# Designing a minibinder for aspartate 1-decarboxylase

The target is bacterial aspartate 1-decarboxylase: MRLKNYLSAKIHNATVTRSDLHYVGSITIDKALLELTGMEKNERVLVVNNTSGSRLETYIIEGEANSGAIEMNGAAAHLIHPGDEVIIMAFTLAEKAFEPTTILVDEENKFIRYLNERASSPVDDC

The starting minibinder is: GRLRELARKARQLLENYTGLARNILRIMRRIIKAKAKAAAGDEEGAEEVKYLQRKLRRNRKLKRETRRELIKVIQKIIKALQ

Predicted complex (target, then binder):
């Protein structure tokens, strides 16, 4: 049995809304976005700052649904600041590859659409 | 203590403020490029201008909120020193 770590979900273009060193290291994510992607509280995620190229791993705390919250807590607040554009990626151990759930969000972190990352595949039909 | 905690919070808010200022400049440069595309008739350029203008307003709002919070923390520091 071989397990590989596959991308399972991704949030593109999220805008960080708050950064606060006072808390334990984590990322707070609007519950509506968690539901759209299948990400869950306490799940490990990779966060990449599109602006600076910085990246870190942390875990999810659930934010209020439809709040637009994307908050960097604890030591993560040194690397990623409010207004920064980030990509949030979740990974899953599996024996077989599967298609990840990827979403694009607007400047208020509201859902725009699902993304298809295969170049030869049709863009979503809505 | 309390003063040390306030100083730490002020430093973090200043970091956040300067990050927002940098982002605003980056967004403004992106708007210039997108406006050039729109002037050449590129509909994607025109839609990008609209998106970037909303993103700019969002970053400016966050910057104002950060500044307001920083001022409150500075006022608490000044009071604690009296």
């Amino acid at each position: 049995m071989r397990l590989k770590n596959y991308l399972s979900a991704k949030i593109h273009n999220a805008t960080v809304t708050r950064s606060d060193l006072h808390y334990v290291g984590s990322i707070t994510i609007d519950k509506a976005l968690l539901e759209l992607t299948g990400m869950e509280k306490n799940e490990r995620v990779l966060v990449v700052n599109n602006t600076s190229g910085s990246r870190l791993e942390t875990y999810i705390i659930e934010g209020e649904a439809n709040s637009g919250a994307i908050e960097m807590n604890g030591a993560a607040a040194h690397l990623i600041h409010p207004g920064d554009e980030v990509i949030i990626m979740a990974f899953t151990l599996a024996e077989k590859a599967f298609e990840p759930t990827t979403i694009l969000v607007d400047e208020e972190n509201k859902f725009i659409r699902y993304l298809n990352e295969r170049a030869s595949s049709p863009v979503d039909d809505c | 203590g309390r003063l040390r905690e306030l100083a730490r919070k002020a430093r973090q808010l200043l970091e956040n403020y300067t990050g927002l200022a940098r982002n605003i400049l980056r967004i403004m440069r992106r708007i210039i490029k997108a406006k050039a595309k729109a002037a050449a008739g590129d509909e994607e350029g025109a839609e990008e201008v609209k998106y970037l203008q909303r993103k700019l307003r969002r970053n400016r709002k966050l910057k104002r909120e950060t500044r307001r919070e920083l001022i409150k923390v500075i006022q608490k520091i000044i009071k604690a020193l009296q």

All structures and binding outcomes here are computed estimates, and none has been tested by experiment.

## Around target Pro82 and Glu107

What happens if the binder's arginine 54 goes to histidine and leucine 62 to lysine? This candidate comes out far behind in the prediction, so the starting design remains the incumbent, the best so far. Binder Arg54 lies against target Glu107 and forms a salt bridge with it, which a shorter, mostly neutral histidine would struggle to keep. Lys62 adds charge where leucine grazes target Val16, Thr17 and Gly83. With no reliable bound structure, either mutation could be responsible.

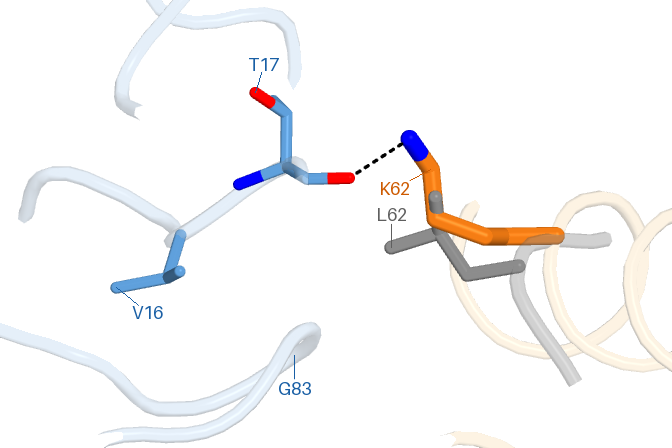
Leucine 62 to lysine beside target Val16, Thr17 and Gly83, with the old side chain gray, the new one orange and target residues blue. Each close-up shows one of several predicted models, with close polar atoms joined by dashes; a bond that most other predictions lack is treated as absent in the text.

How does the binder fare with asparagine 16 to aspartate and leucine 20 to tyrosine? It is a much poorer predicted binder. Both original side chains rest on target Pro82, and Asn16 also hydrogen-bonds to the backbone of target Ser19. The model cannot place the candidate with confidence. Burying a charge or a hydroxyl near the proline may be costly.

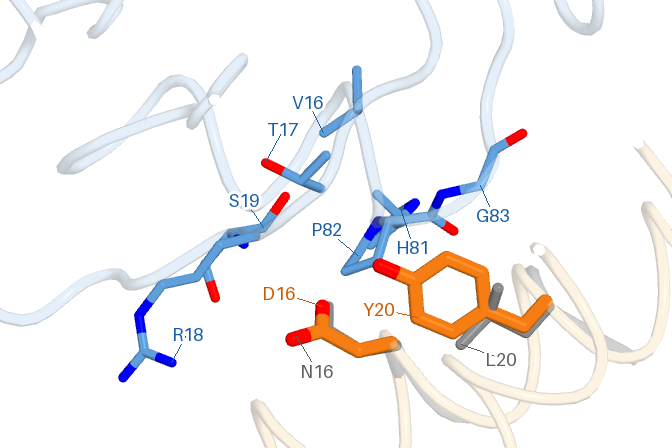
Asparagine 16 to aspartate and leucine 20 to tyrosine, overlaid on the incumbent's pose near target Ser19 and Pro82.

What about glutamine 12 to asparagine, glutamate 15 to arginine, asparagine 16 to arginine and asparagine 59 to leucine? The candidate is expected to be a weaker binder, and its placement is uncertain. Binder Gln12 rests on target Leu21, while positions 15 and 59 only brush the target. One suspect is the long, charged Arg16, which replaces a compact residue fitted against target Ser19 and Pro82.

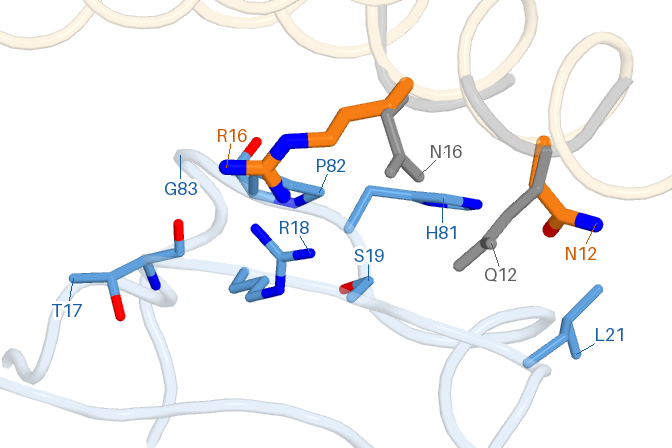
Asparagine 16 to arginine and glutamine 12 to asparagine, overlaid on the incumbent's pose near target Ser19, Leu21 and Pro82.

Where do leucine 20 to arginine and arginine 26 to tyrosine lead? The pair lands far behind in the prediction, without a dependable pose. Binder Arg26 only skims target Thr51, so the likelier trouble is a charge replacing the nonpolar contact between binder Leu20 and target Pro82.

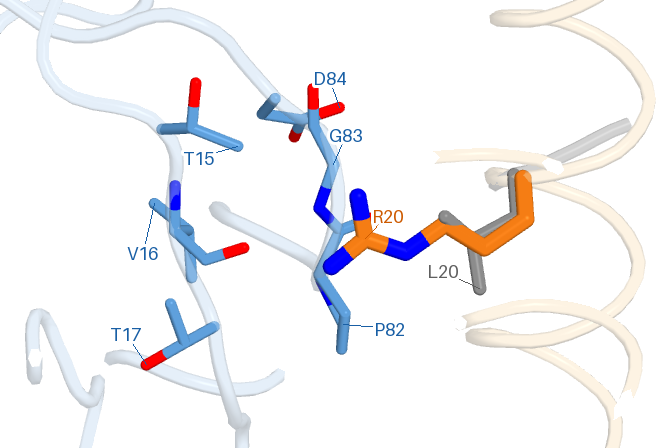
Leucine 20 to arginine, overlaid on the incumbent's pose near target Thr17, Pro82 and Gly83.

How do asparagine 16 to lysine and arginine 58 to methionine compare? A much weaker binder is expected, with no trustworthy arrangement on the target. Binder Arg58 has only glancing contact with target Thr17 and Glu107. Lysine cannot copy the amide of Asn16, and the losses with either charge there suggest that the spot beside target Pro82 prefers a neutral residue.

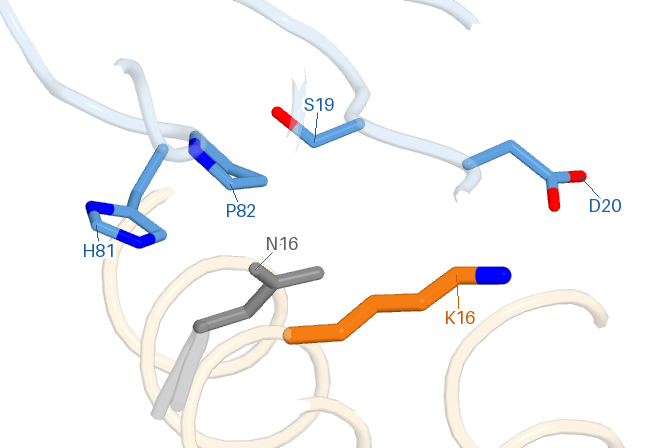
Asparagine 16 to lysine near target Ser19, Asp20, His81 and Pro82.

What follows from leucine 20 to lysine, tyrosine 51 to tryptophan, lysine 55 to arginine and leucine 62 to proline? The result is a far poorer predicted binder that the model cannot dock convincingly. Charge again meets target Pro82, and proline may break the binder's second helix. Larger side chains also replace binder Lys55, which pairs with target Glu85, and Tyr51, which grazes target Asn13. These effects cannot be separated.

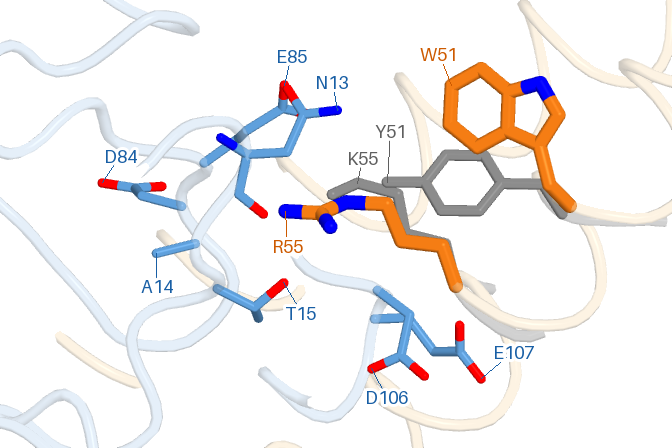
Lysine 55 to arginine and tyrosine 51 to tryptophan, overlaid on the incumbent's pose near target Asn13, Glu85 and Glu107.

## Target His81 to Gly83 and the neighboring surface

What do arginine 8 to methionine and glycine 19 to serine do? They come out ahead in the prediction, and both enter the incumbent. Binder Ser19 leans on target His81, where glycine made no lasting contact, while Met8 gives up arginine's faint touch on target His22. Serine may fill a small gap and steady the helix, though its share of the gain is not isolated.

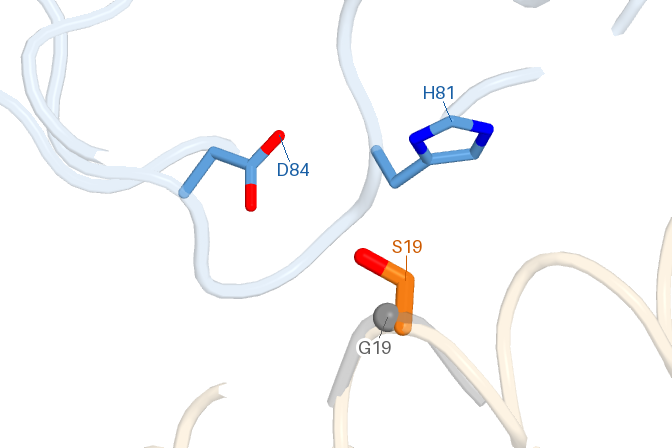
Glycine 19 to serine near target His81 and Asp84.

How does the new incumbent respond to leucine 20 to phenylalanine and asparagine 59 to leucine? The candidate is expected to be a much stronger binder, and both mutations are kept. Binder Phe20 extends leucine's contact with target Pro82 to Thr17 and Gly83, plausibly because a broad ring without tyrosine's hydroxyl suits this patch. Leu59 only brushes target Thr15 and Gly83.

The binder also shifts, which may contribute. Its Met8 meets target His22, and its Gln12 trades packing on target Leu21 for packing and a backbone hydrogen bond at target Ser19. Binder Lys9 leaves the like-charged target Arg18, though it loses a salt bridge with target Asp20.

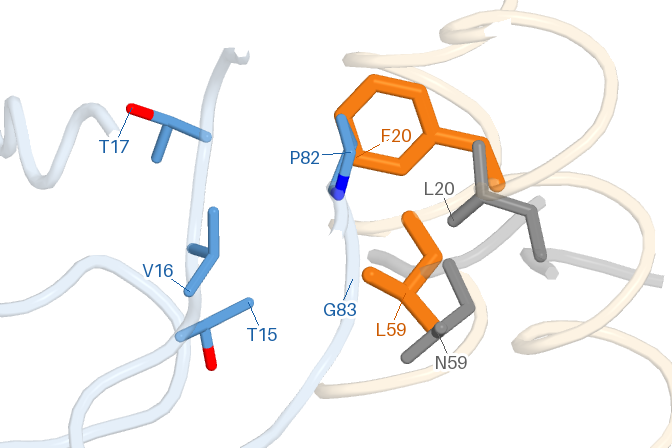
Leucine 20 to phenylalanine and asparagine 59 to leucine near target Thr15, Thr17, Pro82 and Gly83.

What comes of glutamine 12 to asparagine, asparagine 16 to methionine, arginine 58 to valine and alanine 80 to valine? Together they make a better predicted binder and become part of the incumbent. Binder Met16 gives up a hydrogen bond but lies across target Arg18, Ser19 and Pro82, as a flexible, neutral chain can. Asn12 packs less than glutamine but keeps the hydrogen bonds to the backbone of target Ser19 and Leu21.

Binder Val58 still rests on target Glu107 and Glu108, and Val80 makes no lasting target contact. Elsewhere, binder Tyr51 settles onto target Glu107 and binder Leu62 onto target Thr17. The credit belongs to the set.

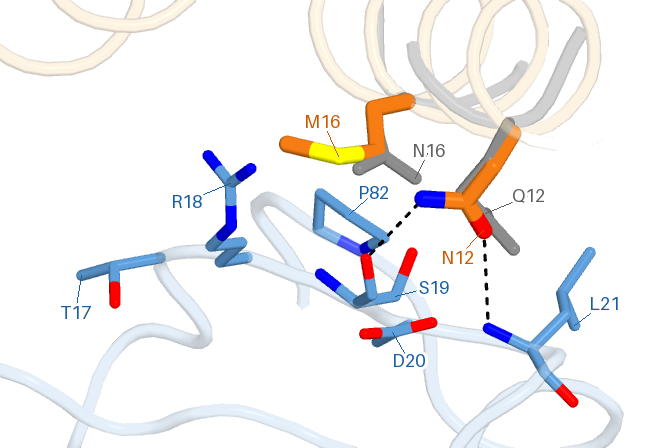
Glutamine 12 to asparagine and asparagine 16 to methionine near target Arg18, Ser19, Leu21 and Pro82.

## Around target Arg18 and Leu21

What is the effect of leucine 13 to methionine and glutamate 15 to lysine? The prediction is about level, so the incumbent stays. Binder Met13 grazes target Arg18 just as leucine does. Lys15 makes fuller contact with target Leu21, but that brings no evident net gain.

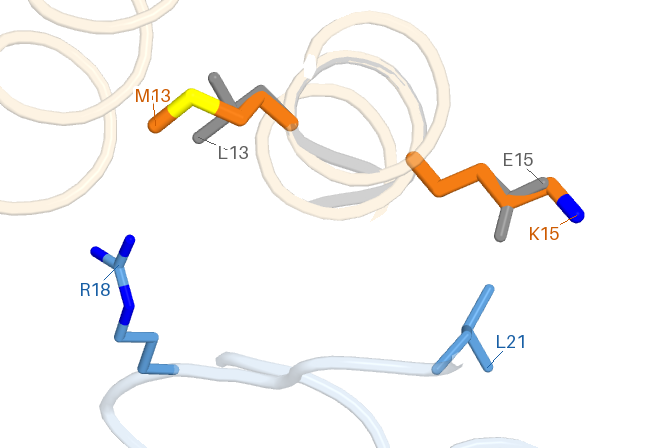
Glutamate 15 to lysine and leucine 13 to methionine near target Arg18 and Leu21.

And arginine 22 to glutamate with glutamate 69 to phenylalanine? This pair falls behind in the prediction. In the incumbent, binder Glu69 forms a salt bridge with target Arg18, whereas Phe69 has no stable contact. Binder position 22 loses its light touch on target His81, and the bridge from binder Arg26 to target Asp84 also disappears. The lost charge pairs probably explain the decline.

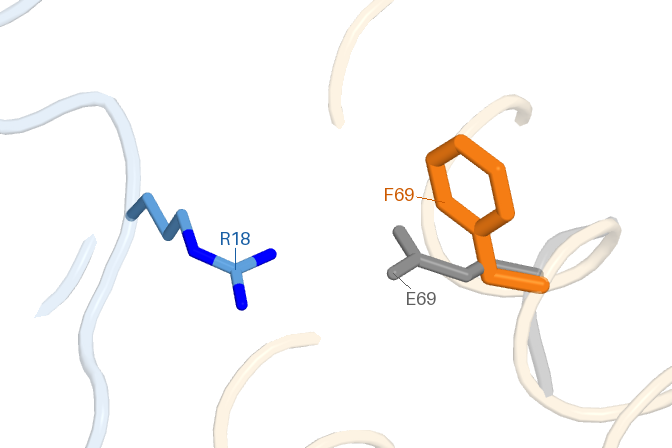
Glutamate 69 to phenylalanine near target Arg18.

How does a candidate with methionine 8 to histidine, glutamate 15 to lysine, serine 19 to phenylalanine and arginine 54 to glycine perform? It is expected to bind much more weakly, and its pose is unresolved. Binder Ser19 now sits against target Pro82 and hydrogen-bonds to its backbone, probably leaving little room for a ring. Gly54 cannot bridge to target Glu107, and His8 alters the contact with target His22. Lys15, tolerated earlier, is a less likely cause.

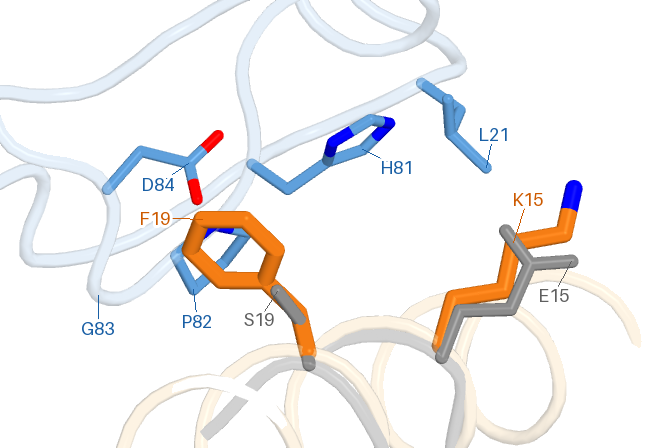
Serine 19 to phenylalanine and glutamate 15 to lysine, overlaid on the incumbent's pose near target Leu21, His81 and Pro82.

## The charged residues flanking target Pro82

What if phenylalanine 20 goes to glutamate, asparagine 23 to lysine, lysine 55 to arginine and glutamate 69 to glutamine? The prediction puts this candidate far behind, with no credible placement. Glu20 swaps the ring on target Pro82 for a charge. Binder Asn23 hydrogen-bonds to target Asp84 and the Pro82 backbone, an arrangement lysine is unlikely to match. Binder Lys55's ties to target Thr15 and Glu85 are also at risk, and neutral Gln69 cannot form a salt bridge with target Arg18.

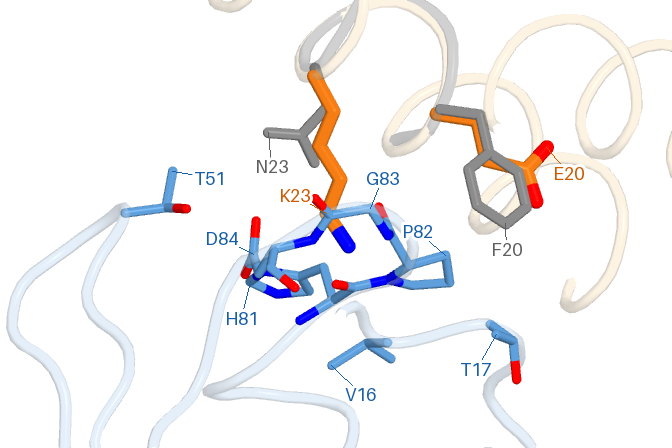
Asparagine 23 to lysine and phenylalanine 20 to glutamate, overlaid on the incumbent's pose near target Thr17, Pro82 and Asp84.

Where do leucine 59 to threonine and glutamate 69 to aspartate leave the design? It becomes a poorer predicted binder. Binder Asp69 keeps the charge but hardly reaches target Arg18, suggesting that length matters too. Thr59 loses leucine's light contacts, and binder Lys55 stops packing on target Thr15.

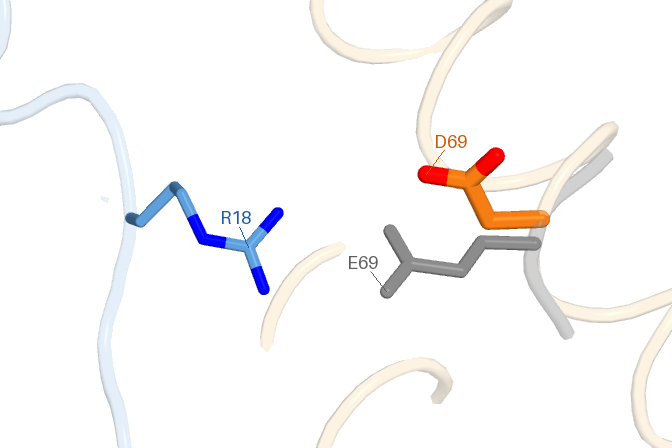
Glutamate 69 to aspartate near target Arg18.

What results from serine 19 to leucine, arginine 30 to glutamine, tyrosine 51 to asparagine and glutamate 69 to tyrosine? A far weaker binder is expected, and the model finds no reliable complex. Leu19 lacks the hydroxyl that bonds to target Pro82 and may crowd it. Binder positions 30 and 69 lose the charges that pair with target Glu85 and Arg18. Asn51 may be too short to reach target Asn13 and Glu107 as tyrosine does.

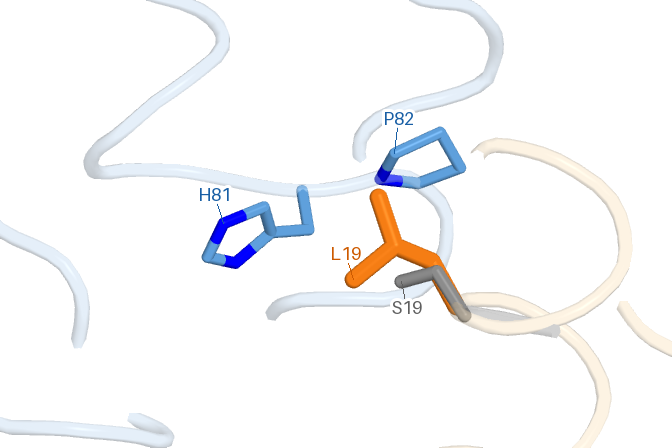
Serine 19 to leucine, overlaid on the incumbent's pose near target His81 and Pro82.

How about asparagine 12 to arginine, glutamate 15 to arginine, leucine 59 to valine and glutamate 69 to asparagine? The candidate comes out far behind in the prediction. Binder Arg12 gains a salt bridge with target Asp20, but loses the backbone hydrogen bonds and approaches the like-charged target Arg18, which Asn69 no longer engages. Arg15 rests on target Leu21, while Val59 loses contact. Binder Met16 also leaves target Ser19, and binder Lys55 leaves target Thr15. The losses apparently outweigh the new contacts.

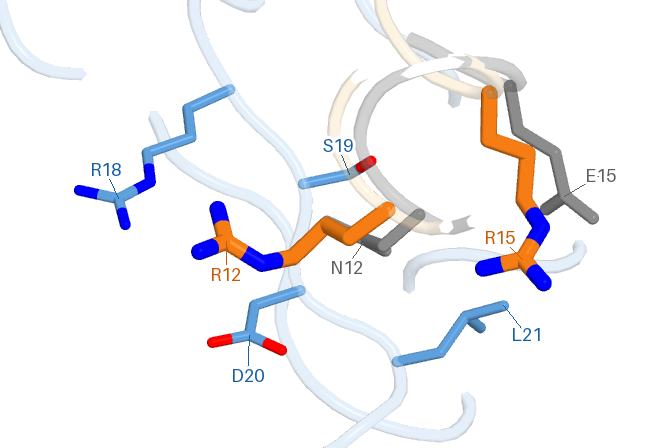
Asparagine 12 to arginine and glutamate 15 to arginine near target Arg18, Asp20 and Leu21.

What changes with arginine 26 to tyrosine and glutamate 69 to proline? The candidate is a poorer predicted binder. Binder Tyr26 keeps the packing on target Thr51 but not the salt bridge with target Asp84. Pro69 drops the bridge to target Arg18 and may distort the helix. New packing between binder Asn12 and target Leu21 does not appear to compensate.

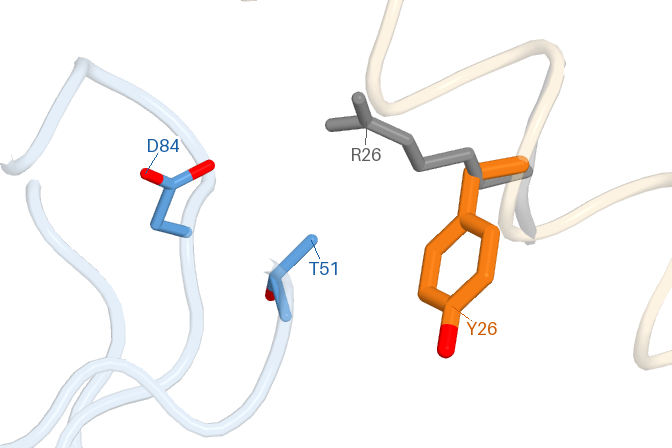
Arginine 26 to tyrosine near target Thr51 and Asp84.

## The interface as a whole

The best design carries Met8, Asn12, Met16, Ser19, Phe20, Val58, Leu59 and Val80. It has a confidently modeled interface and is expected to be a much stronger binder than the start.

Its sequence is: GRLRELAMKARNLLEMYTSFARNILRIMRRIIKAKAKAAAGDEEGAEEVKYLQRKLRVLRKLKRETRRELIKVIQKIIKVLQ

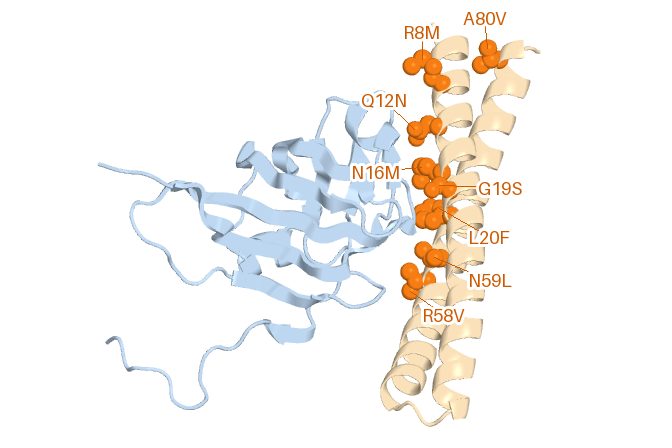
The whole final complex, with the target pale blue, the binder pale orange and side chains that differ from the start as orange spheres.

The predictions favor neutral side chains around target Pro82: a nonpolar ring at binder position 20, methionine at 16, a small serine at 19 and a hydrogen-bonding asparagine at 23. Farther along that helix, binder Asn12 bonds to the target backbone and Met8 covers target His22. On the second helix, Tyr51 and Val58 rest on target Glu107, and Leu62 on target Thr17.

Around this center, they favor complementary charges with enough reach. Binder Arg26 pairs with target Asp84, Arg30 and Lys55 with target Glu85, Arg54 with target Glu107, and Glu69 with target Arg18.

They disfavor charge at binder positions 16 and 20, tyrosine at 20, bulk at 19, arginine at 12, proline within the second helix, and shortening or neutralizing the salt-bridging residues. Because every candidate combines mutations, these preferences are inferences, best supported where a pattern recurs, as at positions 16, 20 and 69.